# Designing an antibody Fv against a B3 domain-containing protein from Forsythieae

Target sequence: MDTDQGKNIVLLGDKPLAAEFHRQSFFKVLLCDANFEQVRIPSGFLLHAQVTEEPFGVRTLTGPSGHKWKVKLSIEGKNIYIKDGWQRFYRENSLKDYDFLVFRQCGNFNFDVQIFDKRGVEKTNR

Starting heavy chain (HC) and light chain (LC), each numbered sequentially: VH: QVQLVESGGGLVKPGGSLRLSCAASGFTFSDSVMSWVRQAPGKGLEWVGRIWPKDEGGTTDYAAPVKGRFTFSRDDSKNTLYLQMSSLKTEDTALYYCTTKLRDPSSGGRRPEYWGQGTLVTVSS VL: DIQMTQSPSSLSASVGDRVTITCRASQSIYRFLNWYQQKPGKAPKFLIYAANNLAGGVPSRFRGSGSGTDFTLTISSLQPEDFATYYCQQAFYETWTFGQGTKVEIK

A model of the two together, with the target as the first chain:
């Protein structure tokens, strides 16, 4: 196993300990006014992302049930947004104000999304 | 094995037209983002543009010097990328490479980048 | 438009030397910078992606570093097969740009 391919877990500096690959993550606490139409990818994530693809174009969000949604990343100035297709993800996962989302990198700018409600309880569609 | 083979280069007069082809094999062409990159003799690399998979909109992006004069298309049934050039200028003289990035939309993020060997276009009166 | 400036434009070095090439972007591209190696008469070879990741089959003597606007390619001990032209390329914006190249020549 190449150390650059996925040795890192949260516990060791910039490299994970036991996972067979590294998964960068970010979170969002949803407010409809700010997040219904789009989600900005944090600049801190972009500074440390381990990706082989450019940060624009069509990508996949995988929800808690394993269902996949196509979204489009858009660049506006220095910022990258998840935009086209995001509203569908929002509605179909019944997202609400104060839901807490964890976006886990699943190769490049594809993400597995965990969803927690405002009580801190994970929402699973199974 | 991934292969990209360009063809269609040749000598053409300013104002003329030429169509380049890039035959691809060894990967799922219909899922790939394809690009053209050119290199004038003795000069550096210059990106020409890209074409997206049809199921992602099939759109094209072009570099400013070629916008309006060059058109990309793809034929997924023949695993072939095309570059239609028109209104050619002497500054379009270059070795034209096609390139691809393999795409895995489901997981694991690795993307080897492959290049063809190029086809030479000479625009000269 | 984003400009990519490489330094130096050329250099002469001996086998075994440490070689450093820099690339500066006119504005932040985070870590979305690729490096390519091109030998005369050959297609470019993908060398490093996302600033510091080696492409498959690239020897460990190559190392990339940097983020934001300033990036470096280092060859820790130059080998005969490393005499080539090296290009940086920003892959953040949709209109990709290459640096002008750095030619590494035998001394």
């Amino acid at each position: 196993m190449d150390t650059d391919q996925g040795k890192n877990i949260v516990l060791l500096g910039d490299k994970p300990l036991a996972a067979e690959f590294h998964r960068q993550s970010f979170f969002k606490v949803l407010l409809c006014d700010a997040n219904f139409e789009q989600v900005r990818i944090p600049s801190g994530f972009l500074l440390h992302a381990q990706v082989t693809e450019e940060p624009f174009g069509v990508r996949t969000l995988t929800g808690p049930s394993g269902h996949k949604w196509k979204v489009k990343l858009s660049i506006e100035g220095k910022n990258i947004y998840i935009k086209d297709g995001w509203q569908r993800f929002y509605r179909e996962n019944s997202l609400k104000d104060y839901d807490f989302l964890v976006f886990r990198q699943c190769g490049n700018f594809n993400f597995d999304v965990q969803i927690f409600d405002k009580r801190g309880v994970e929402k699973t569609n199974r | 094995q991934v292969q990209l083979v360009e063809s269609g280069g040749g000598l053409v007069k300013p104002g003329g037209s030429l169509r380049l082809s890039c035959a691809a094999s060894g990967f799922t062409f219909s899922d790939s983002v394809m690009s053209w990159v050119r290199q004038a003799p003795g000069k550096g690399l210059e990106w020409v543009g890209r074409i997206w998979p049809k199921d992602e909109g099939g759109t094209t992006d072009y570099a400013a010097p070629v916008k309006g004069r060059f058109t990309f298309s793809r034929d997924d049934s023949k695993n072939t990328l095309y570059l239609q050039m028109s209104s050619l200028k002497t500054e379009d003289t270059a070795l034209y490479y096609c390139t691809t990035k393999l795409r895995d939309p489901s997981s694991g993020g690795r993307r080897p980048e492959y290049w063809g060997q190029g086809t030479l276009v000479t625009v000269s009166s | 438009d984003i400009q990519m400036t490489q330094s130096p434009s050329s250099l002469s070095a001996s086998v075994g030397d440490r070689v450093t090439i820099t690339c500066r972007a006119s504005q932040s591209i985070y870590r979305f910078l690729n490096w390519y190696q091109q030998k005369p008469g050959k297609a470019p070879k993908f060398l490093i992606y996302a600033a510091n990741n080696l492409a498959g089959g690239v020897p460990s003597r190559f190392r990339g570093s940097g983020s934001g606007t300033d990036f470096t390619l280092t060859i820790s001990s130059l080998q005969p097969e490393d005499f080539a032209t090296y290009y940086c390329q920003q892959a953040f914006y949709e209109t990709w740009t290459f640096g002008q190249g750095t030619k590494v020549e035998i001394k």

All structures and binding effects described here are computed rather than measured.

## Candidate 1: HC Arg50 to Tyr

The predicted verdict on HC Arg50 to Tyr is reduced binding. In CDR-H2 of the starting design, the arginine lies against target Phe56. Tyrosine might seem a natural partner for that ring, but the model cannot place the variant reliably, so the cause is unclear. Arg50 stays.

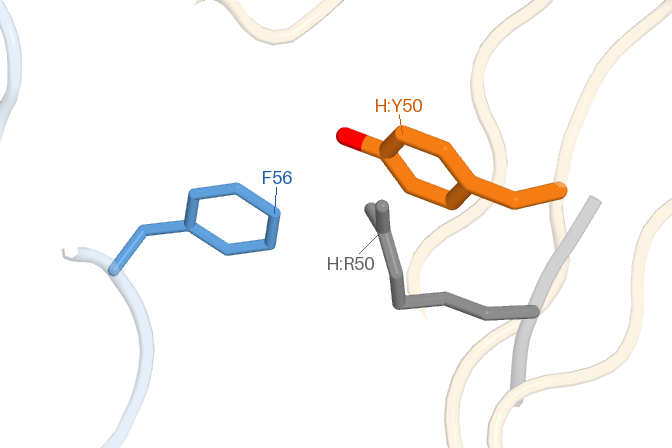
HC Arg50 to Tyr beside target Phe56, with the old side chain in gray, the new one in orange and target residues in blue. In every panel, a dashed line is a polar contact in that particular model; the text follows the consensus of the predictions, so the two can differ.

## Candidate 2: HC Arg111 to His and LC Ala91 to Met

Per the model, HC Arg111 to His with LC Ala91 to Met probably impairs recognition severely. Arg111, in CDR-H3, rests on target Glu53 and forms a salt bridge with Glu54, while Ala91, in CDR-L3, only grazes target Glu54, Pro55 and Phe56. Histidine is shorter than arginine and mostly neutral, which could matter beside glutamates. With no dependable pose, though, neither substitution can be singled out, and both are dropped.

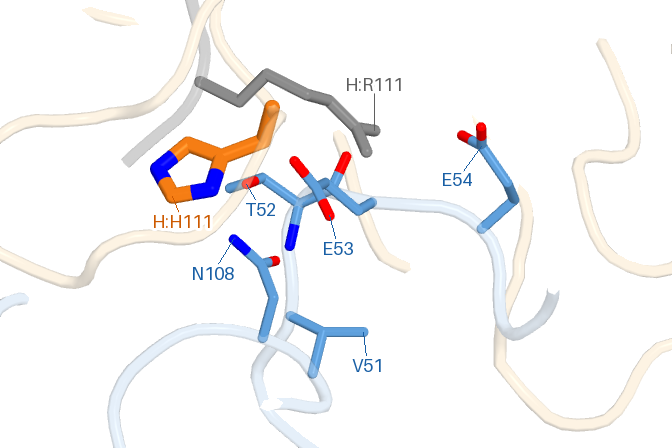
HC Arg111 to His, overlaid on the earlier pose, near target Thr52, Glu53 and Glu54.

## Candidate 3: HC Glu56 to Leu

Checked in silico, HC Glu56 to Leu looks like a wash. This CDR-H2 residue keeps its contact with target Val58 and, as leucine, also reaches Lys70 and Val71. The binder shifts, and HC Asp31 gains a salt bridge to target Lys70, but HC Gly109 and LC Tyr30 lose hydrogen bonds. Gains and losses seem to cancel, and the starting design remains the incumbent.

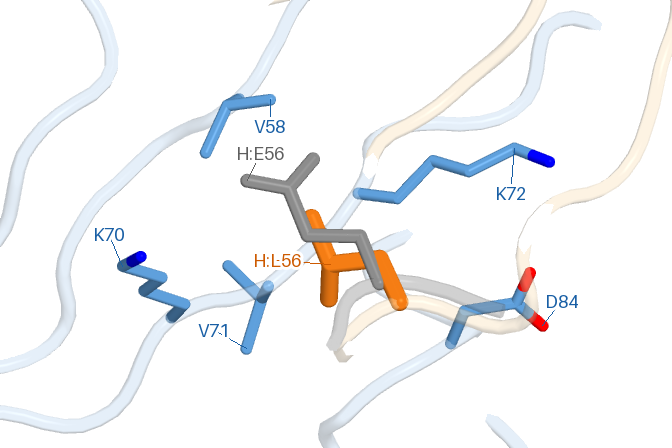
HC Glu56 to Leu near target Val58, Lys70 and Val71, with the old binder overlaid on the new pose.

## Candidate 4: LC Phe92 to Lys

Set against the incumbent, the LC Phe92 to Lys variant has indistinguishable predicted binding. The CDR-L3 phenylalanine nestles against target Pro55, Ile75, Lys78 and Ile80, whereas lysine hydrogen bonds to the Lys78 backbone. New backbone hydrogen bonds elsewhere may offset the lost packing, although HC Arg111 also lets go of target Glu53 and Glu54. Phe92 is retained.

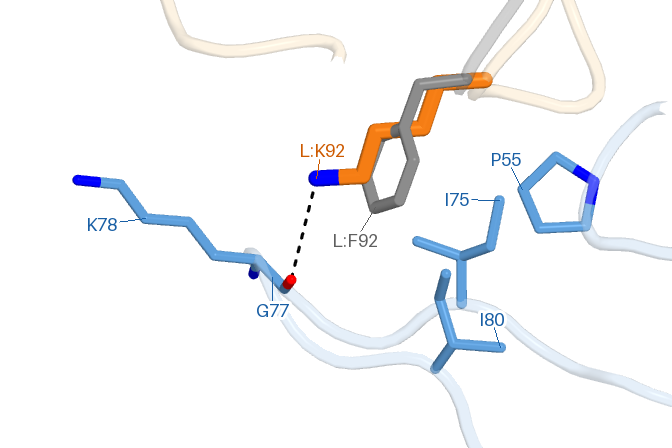
LC Phe92 to Lys among target Pro55, Ile75, Lys78 and Ile80.

## Candidate 5: HC Glu56 to Asp

The HC Glu56 to Asp variant is expected to gain affinity. Aspartate still touches target Val58 and adds a salt bridge to Lys70, suggesting that the shorter side chain positions the same charge better. As the pose moves, HC Asp55 makes a backbone hydrogen bond with target Lys70, and LC Tyr93 bonds to the backbone of target Gly77. HC Gly109 and Arg111 lose their hold on the target's Thr52 to Glu54 stretch, but this variant becomes the incumbent.

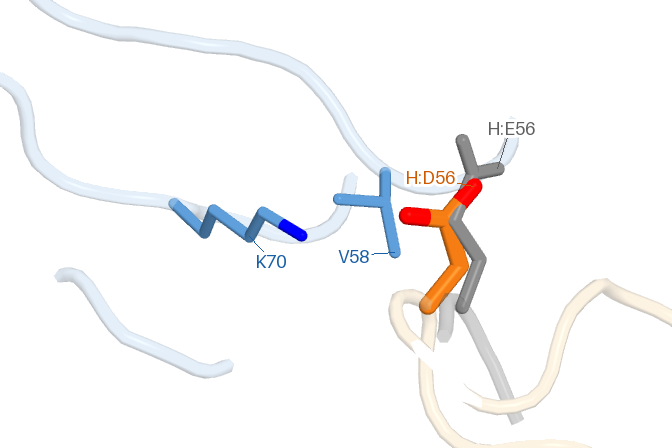
HC Glu56 to Asp beside target Val58 and Lys70.

## Candidate 6: HC Gly108 to Ala

The computed verdict on HC Gly108 to Ala is essentially unchanged binding. The CDR-H3 glycine skims target Glu53 and Asn110, and after a shift in pose the alanine skims Leu17. HC Gly109 and Arg111 regain contacts with target Thr52 and Glu53, to no clear benefit. The position appears peripheral, and glycine stays.

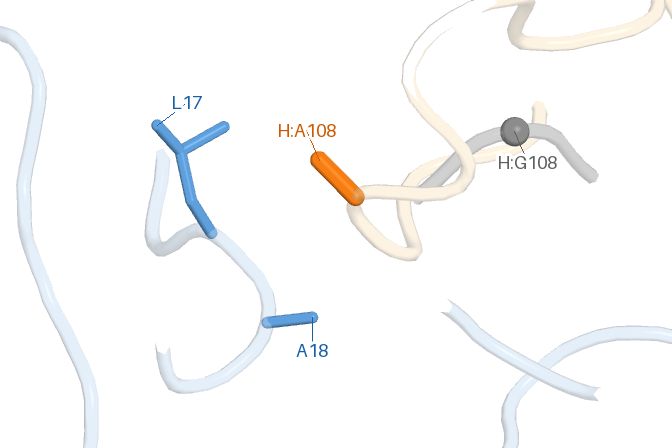
HC Gly108 to Ala near target Leu17 and Ala18, with the old binder overlaid on the new pose.

## Candidate 7: LC Phe32 to Ile

Per the model, LC Phe32 to Ile probably leaves recognition intact. In CDR-L1, phenylalanine spans target Val51, Glu53, Glu54, Pro55 and Phe109, while isoleucine covers Val51, Thr52 and Glu53. LC Tyr30 and Tyr93 also lose their hydrogen bonds to the target backbone. A smaller hydrophobe is apparently tolerated, though the contacts do not explain why the losses cost so little. The incumbent stands.

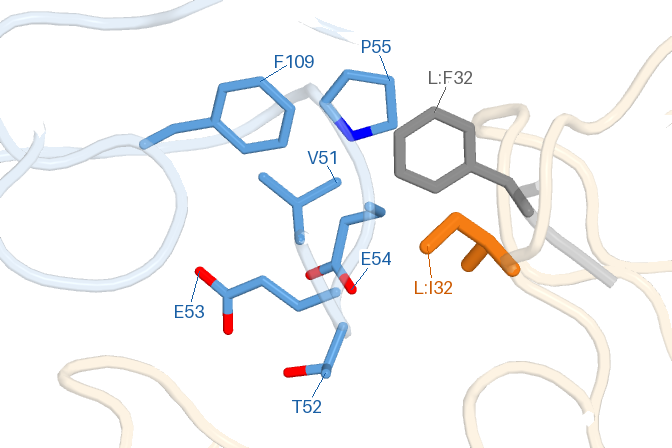
LC Phe32 to Ile with target Val51, Thr52, Glu53, Pro55 and Phe109.

## Candidate 8: LC Ala91 to Leu

In silico, LC Ala91 to Leu looks like a major downgrade. Like alanine, leucine only brushes target Glu54, Pro55 and Phe56. The binder moves, restoring contacts from HC Gly109 and Arg111 but breaking the links from HC Asp55 and Asp56 to target Lys70 and from HC Lys101 to target Glu54. Leucine seems to disturb the fit without adding useful packing, and it is discarded.

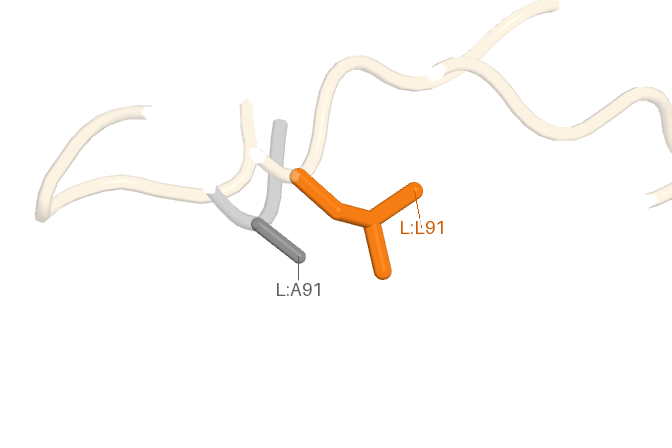
LC Ala91 to Leu, with no target residue close enough to be drawn.

## Candidate 9: LC Ala91 to Pro

Compared with the incumbent, the LC Ala91 to Pro variant has far inferior predicted binding. Alanine's contact was marginal, and the proline variant yields no trustworthy complex to inspect. Proline restricts the backbone and removes an amide hydrogen, so it may distort CDR-L3. It is not kept.

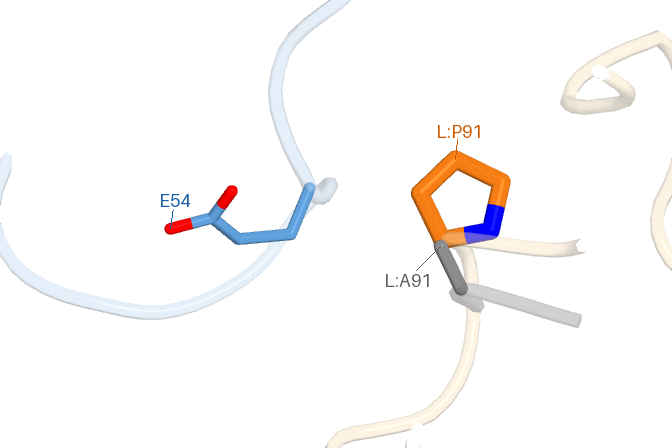
LC Ala91 to Pro near target Glu54.

## Candidate 10: HC Asp55 to Glu and LC Phe92 to Leu

The variant combining HC Asp55 to Glu and LC Phe92 to Leu is expected to lose much of its affinity. Asp55 in CDR-H2 makes a backbone hydrogen bond with target Lys70, and Phe92 covers the patch around target Ile75 and Ile80. Both substitutions look conservative, yet the new pose is too uncertain to show which matters. Neither carries forward.

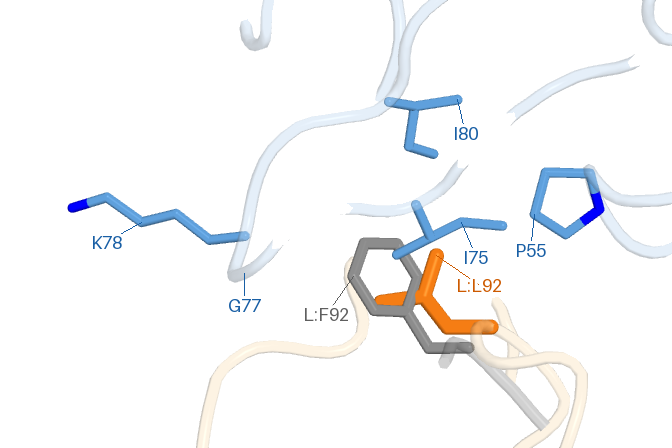
LC Phe92 to Leu among target Pro55, Ile75, Lys78 and Ile80.

## Candidate 11: LC Arg31 to Met and LC Thr95 to Lys

The predicted verdict on LC Arg31 to Met with LC Thr95 to Lys is improved binding. In CDR-L1, arginine's hydrogen bond to the backbone of target Ala49 gives way to methionine packing against Val51, a plausible match for a flexible, nonpolar side chain. Position 95 in CDR-L3 has no lasting target contact as either residue. Because the substitutions arrive together, the credit cannot be divided, and both enter the new incumbent.

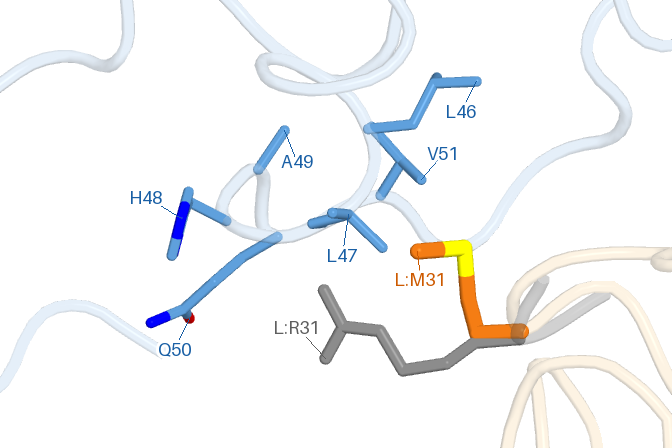
LC Arg31 to Met near target Leu46, Ala49 and Val51.

## Candidate 12: LC Ala91 to Leu

Per the model, LC Ala91 to Leu on the updated incumbent probably impairs recognition sharply. Leucine again makes only glancing contact with target Glu54, Pro55 and Phe56. The pose shifts, bringing LC Trp96 against target Glu54 but costing the HC Asp56 salt bridge and the LC Tyr93 hydrogen bond. Losing the target Lys70 bridge in both backgrounds suggests an effect that spreads across the interface. Alanine stays.

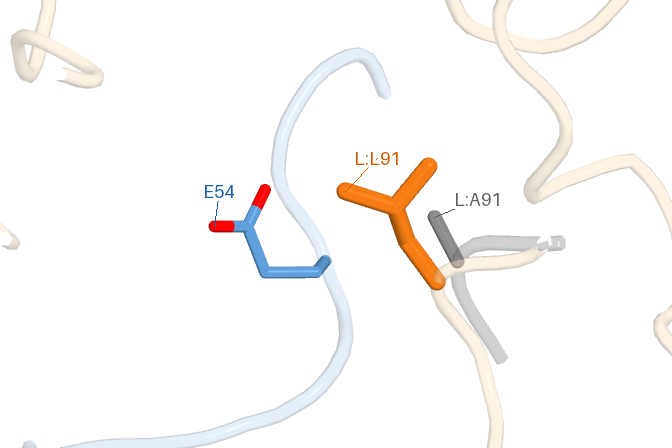
LC Ala91 to Leu near target Glu54, with the old binder overlaid on the new pose.

## Candidate 13: LC Ala91 to Phe

Checked in silico, LC Ala91 to Phe looks like an upgrade. Where alanine hardly meets the target, phenylalanine lies against Thr52, Glu53 and Glu54. Leucine's trouble was therefore probably more about shape than size: a flat ring may fit along this loop where a branched side chain cannot. Phe91 joins the incumbent.

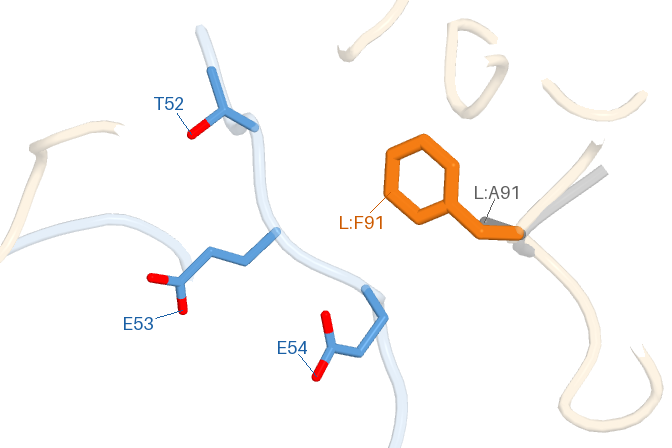
LC Ala91 to Phe beside target Thr52, Glu53 and Glu54.

## Candidate 14: LC Phe91 to His and LC Glu94 to Asp

Against the incumbent, LC Phe91 to His with LC Glu94 to Asp gives far inferior predicted binding. Histidine keeps only the contact with target Glu54, while residue 94 of CDR-L3 touches target Phe56 either way. In the shifted pose, LC Ala50 leaves target Thr52, and HC Arg103 approaches the like-charged target Arg59. Reduced packing and repulsion could both contribute, but neither substitution is isolated. Both are set aside.

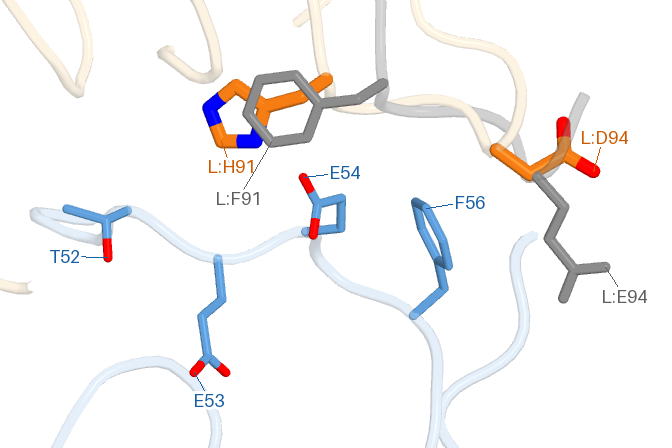
LC Phe91 to His and LC Glu94 to Asp with target Thr52, Glu53, Glu54 and Phe56.

## Candidate 15: LC Phe32 to Trp

The LC Phe32 to Trp variant is expected to lose affinity. Phenylalanine now contacts target Leu46, Val51, Pro55 and Phe109. Tryptophan gives up Leu46 and adds a hydrogen bond to the Glu53 backbone. The binder shifts: LC Met31 also leaves target Leu46, and LC Tyr30 trades target Ser43 for Leu47. The larger ring may unsettle CDR-L1 against the target helix, so Phe32 stays.

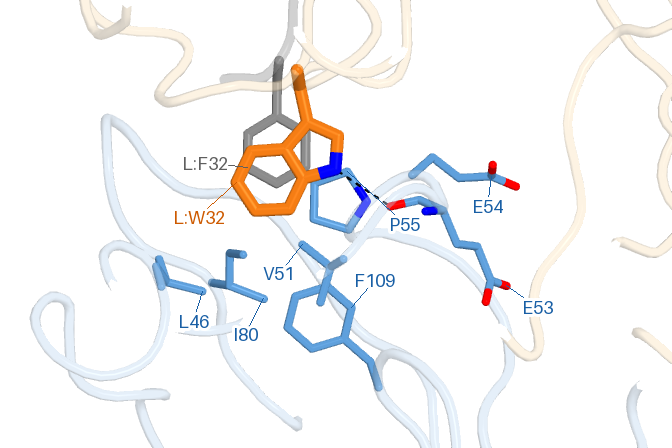
LC Phe32 to Trp among target Leu46, Val51, Glu53, Pro55 and Phe109.

## Candidate 16: LC Phe32 to Arg

The computed verdict on LC Phe32 to Arg is greatly reduced binding. Arginine still touches target Val51 and Pro55 and hydrogen bonds to the backbones of Leu46, Ala49, Gln50 and Glu53, but loses phenylalanine's packing with Leu46 and Phe109. As the pose moves, CDR-H3 gains hydrogen bonds, while LC Met31 and Phe92 part from target Leu46 and Ile75, respectively. Those bonds probably cannot repay the cost of placing a charge in a hydrophobic patch. The incumbent holds.

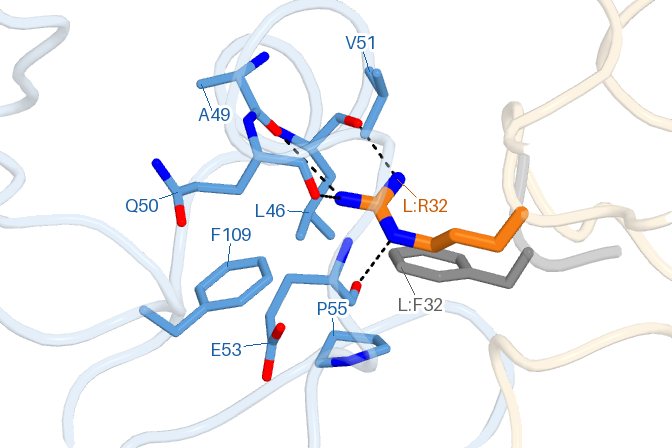
LC Phe32 to Arg with target Leu46, Ala49, Gln50, Val51, Glu53, Pro55 and Phe109.

## What this target wants from a binder

The best design is candidate 13, carrying HC Glu56 to Asp, LC Arg31 to Met, LC Ala91 to Phe and LC Thr95 to Lys. Its interface is modelled with confidence, and its predicted binding is far better than the starting design's.

Final sequences: VH: QVQLVESGGGLVKPGGSLRLSCAASGFTFSDSVMSWVRQAPGKGLEWVGRIWPKDDGGTTDYAAPVKGRFTFSRDDSKNTLYLQMSSLKTEDTALYYCTTKLRDPSSGGRRPEYWGQGTLVTVSS VL: DIQMTQSPSSLSASVGDRVTITCRASQSIYMFLNWYQQKPGKAPKFLIYAANNLAGGVPSRFRGSGSGTDFTLTISSLQPEDFATYYCQQFFYEKWTFGQGTKVEIK

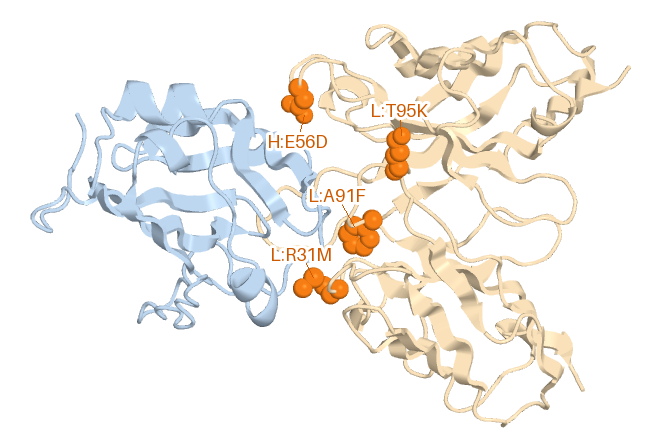
The final complex, with the target in pale blue, the binder in pale orange and side chains that differ from the start as orange spheres.

The predictions favor a largely aromatic and nonpolar LC surface. Tyr30, Met31 and Phe32 cover the target patch formed by Ser43, Leu46, Val51, Pro55 and Phe109, though Met31 is only tested alongside Lys95. Position 32 suits a moderately sized hydrophobe. Position 91 does best with phenylalanine along target Thr52 to Glu54, with LC Tyr49 and Ala50 also meeting Thr52. LC Phe92 and Tyr93 cover the region around target Ile75, although lysine is tolerated at 92.

On the HC, the predictions favor aspartate at 56, paired with target Lys70, and keeping Arg50, which joins HC Trp52 and LC Glu94 around target Phe56. HC Arg111 supplies a positive charge for the target's acidic loop, pairing with Glu53 in the final model.

The predictions argue against tyrosine at HC 50, leucine or proline at LC 91, and tryptophan or arginine at LC 32, where extra hydrogen bonds do not appear to make up for a disturbed hydrophobic fit.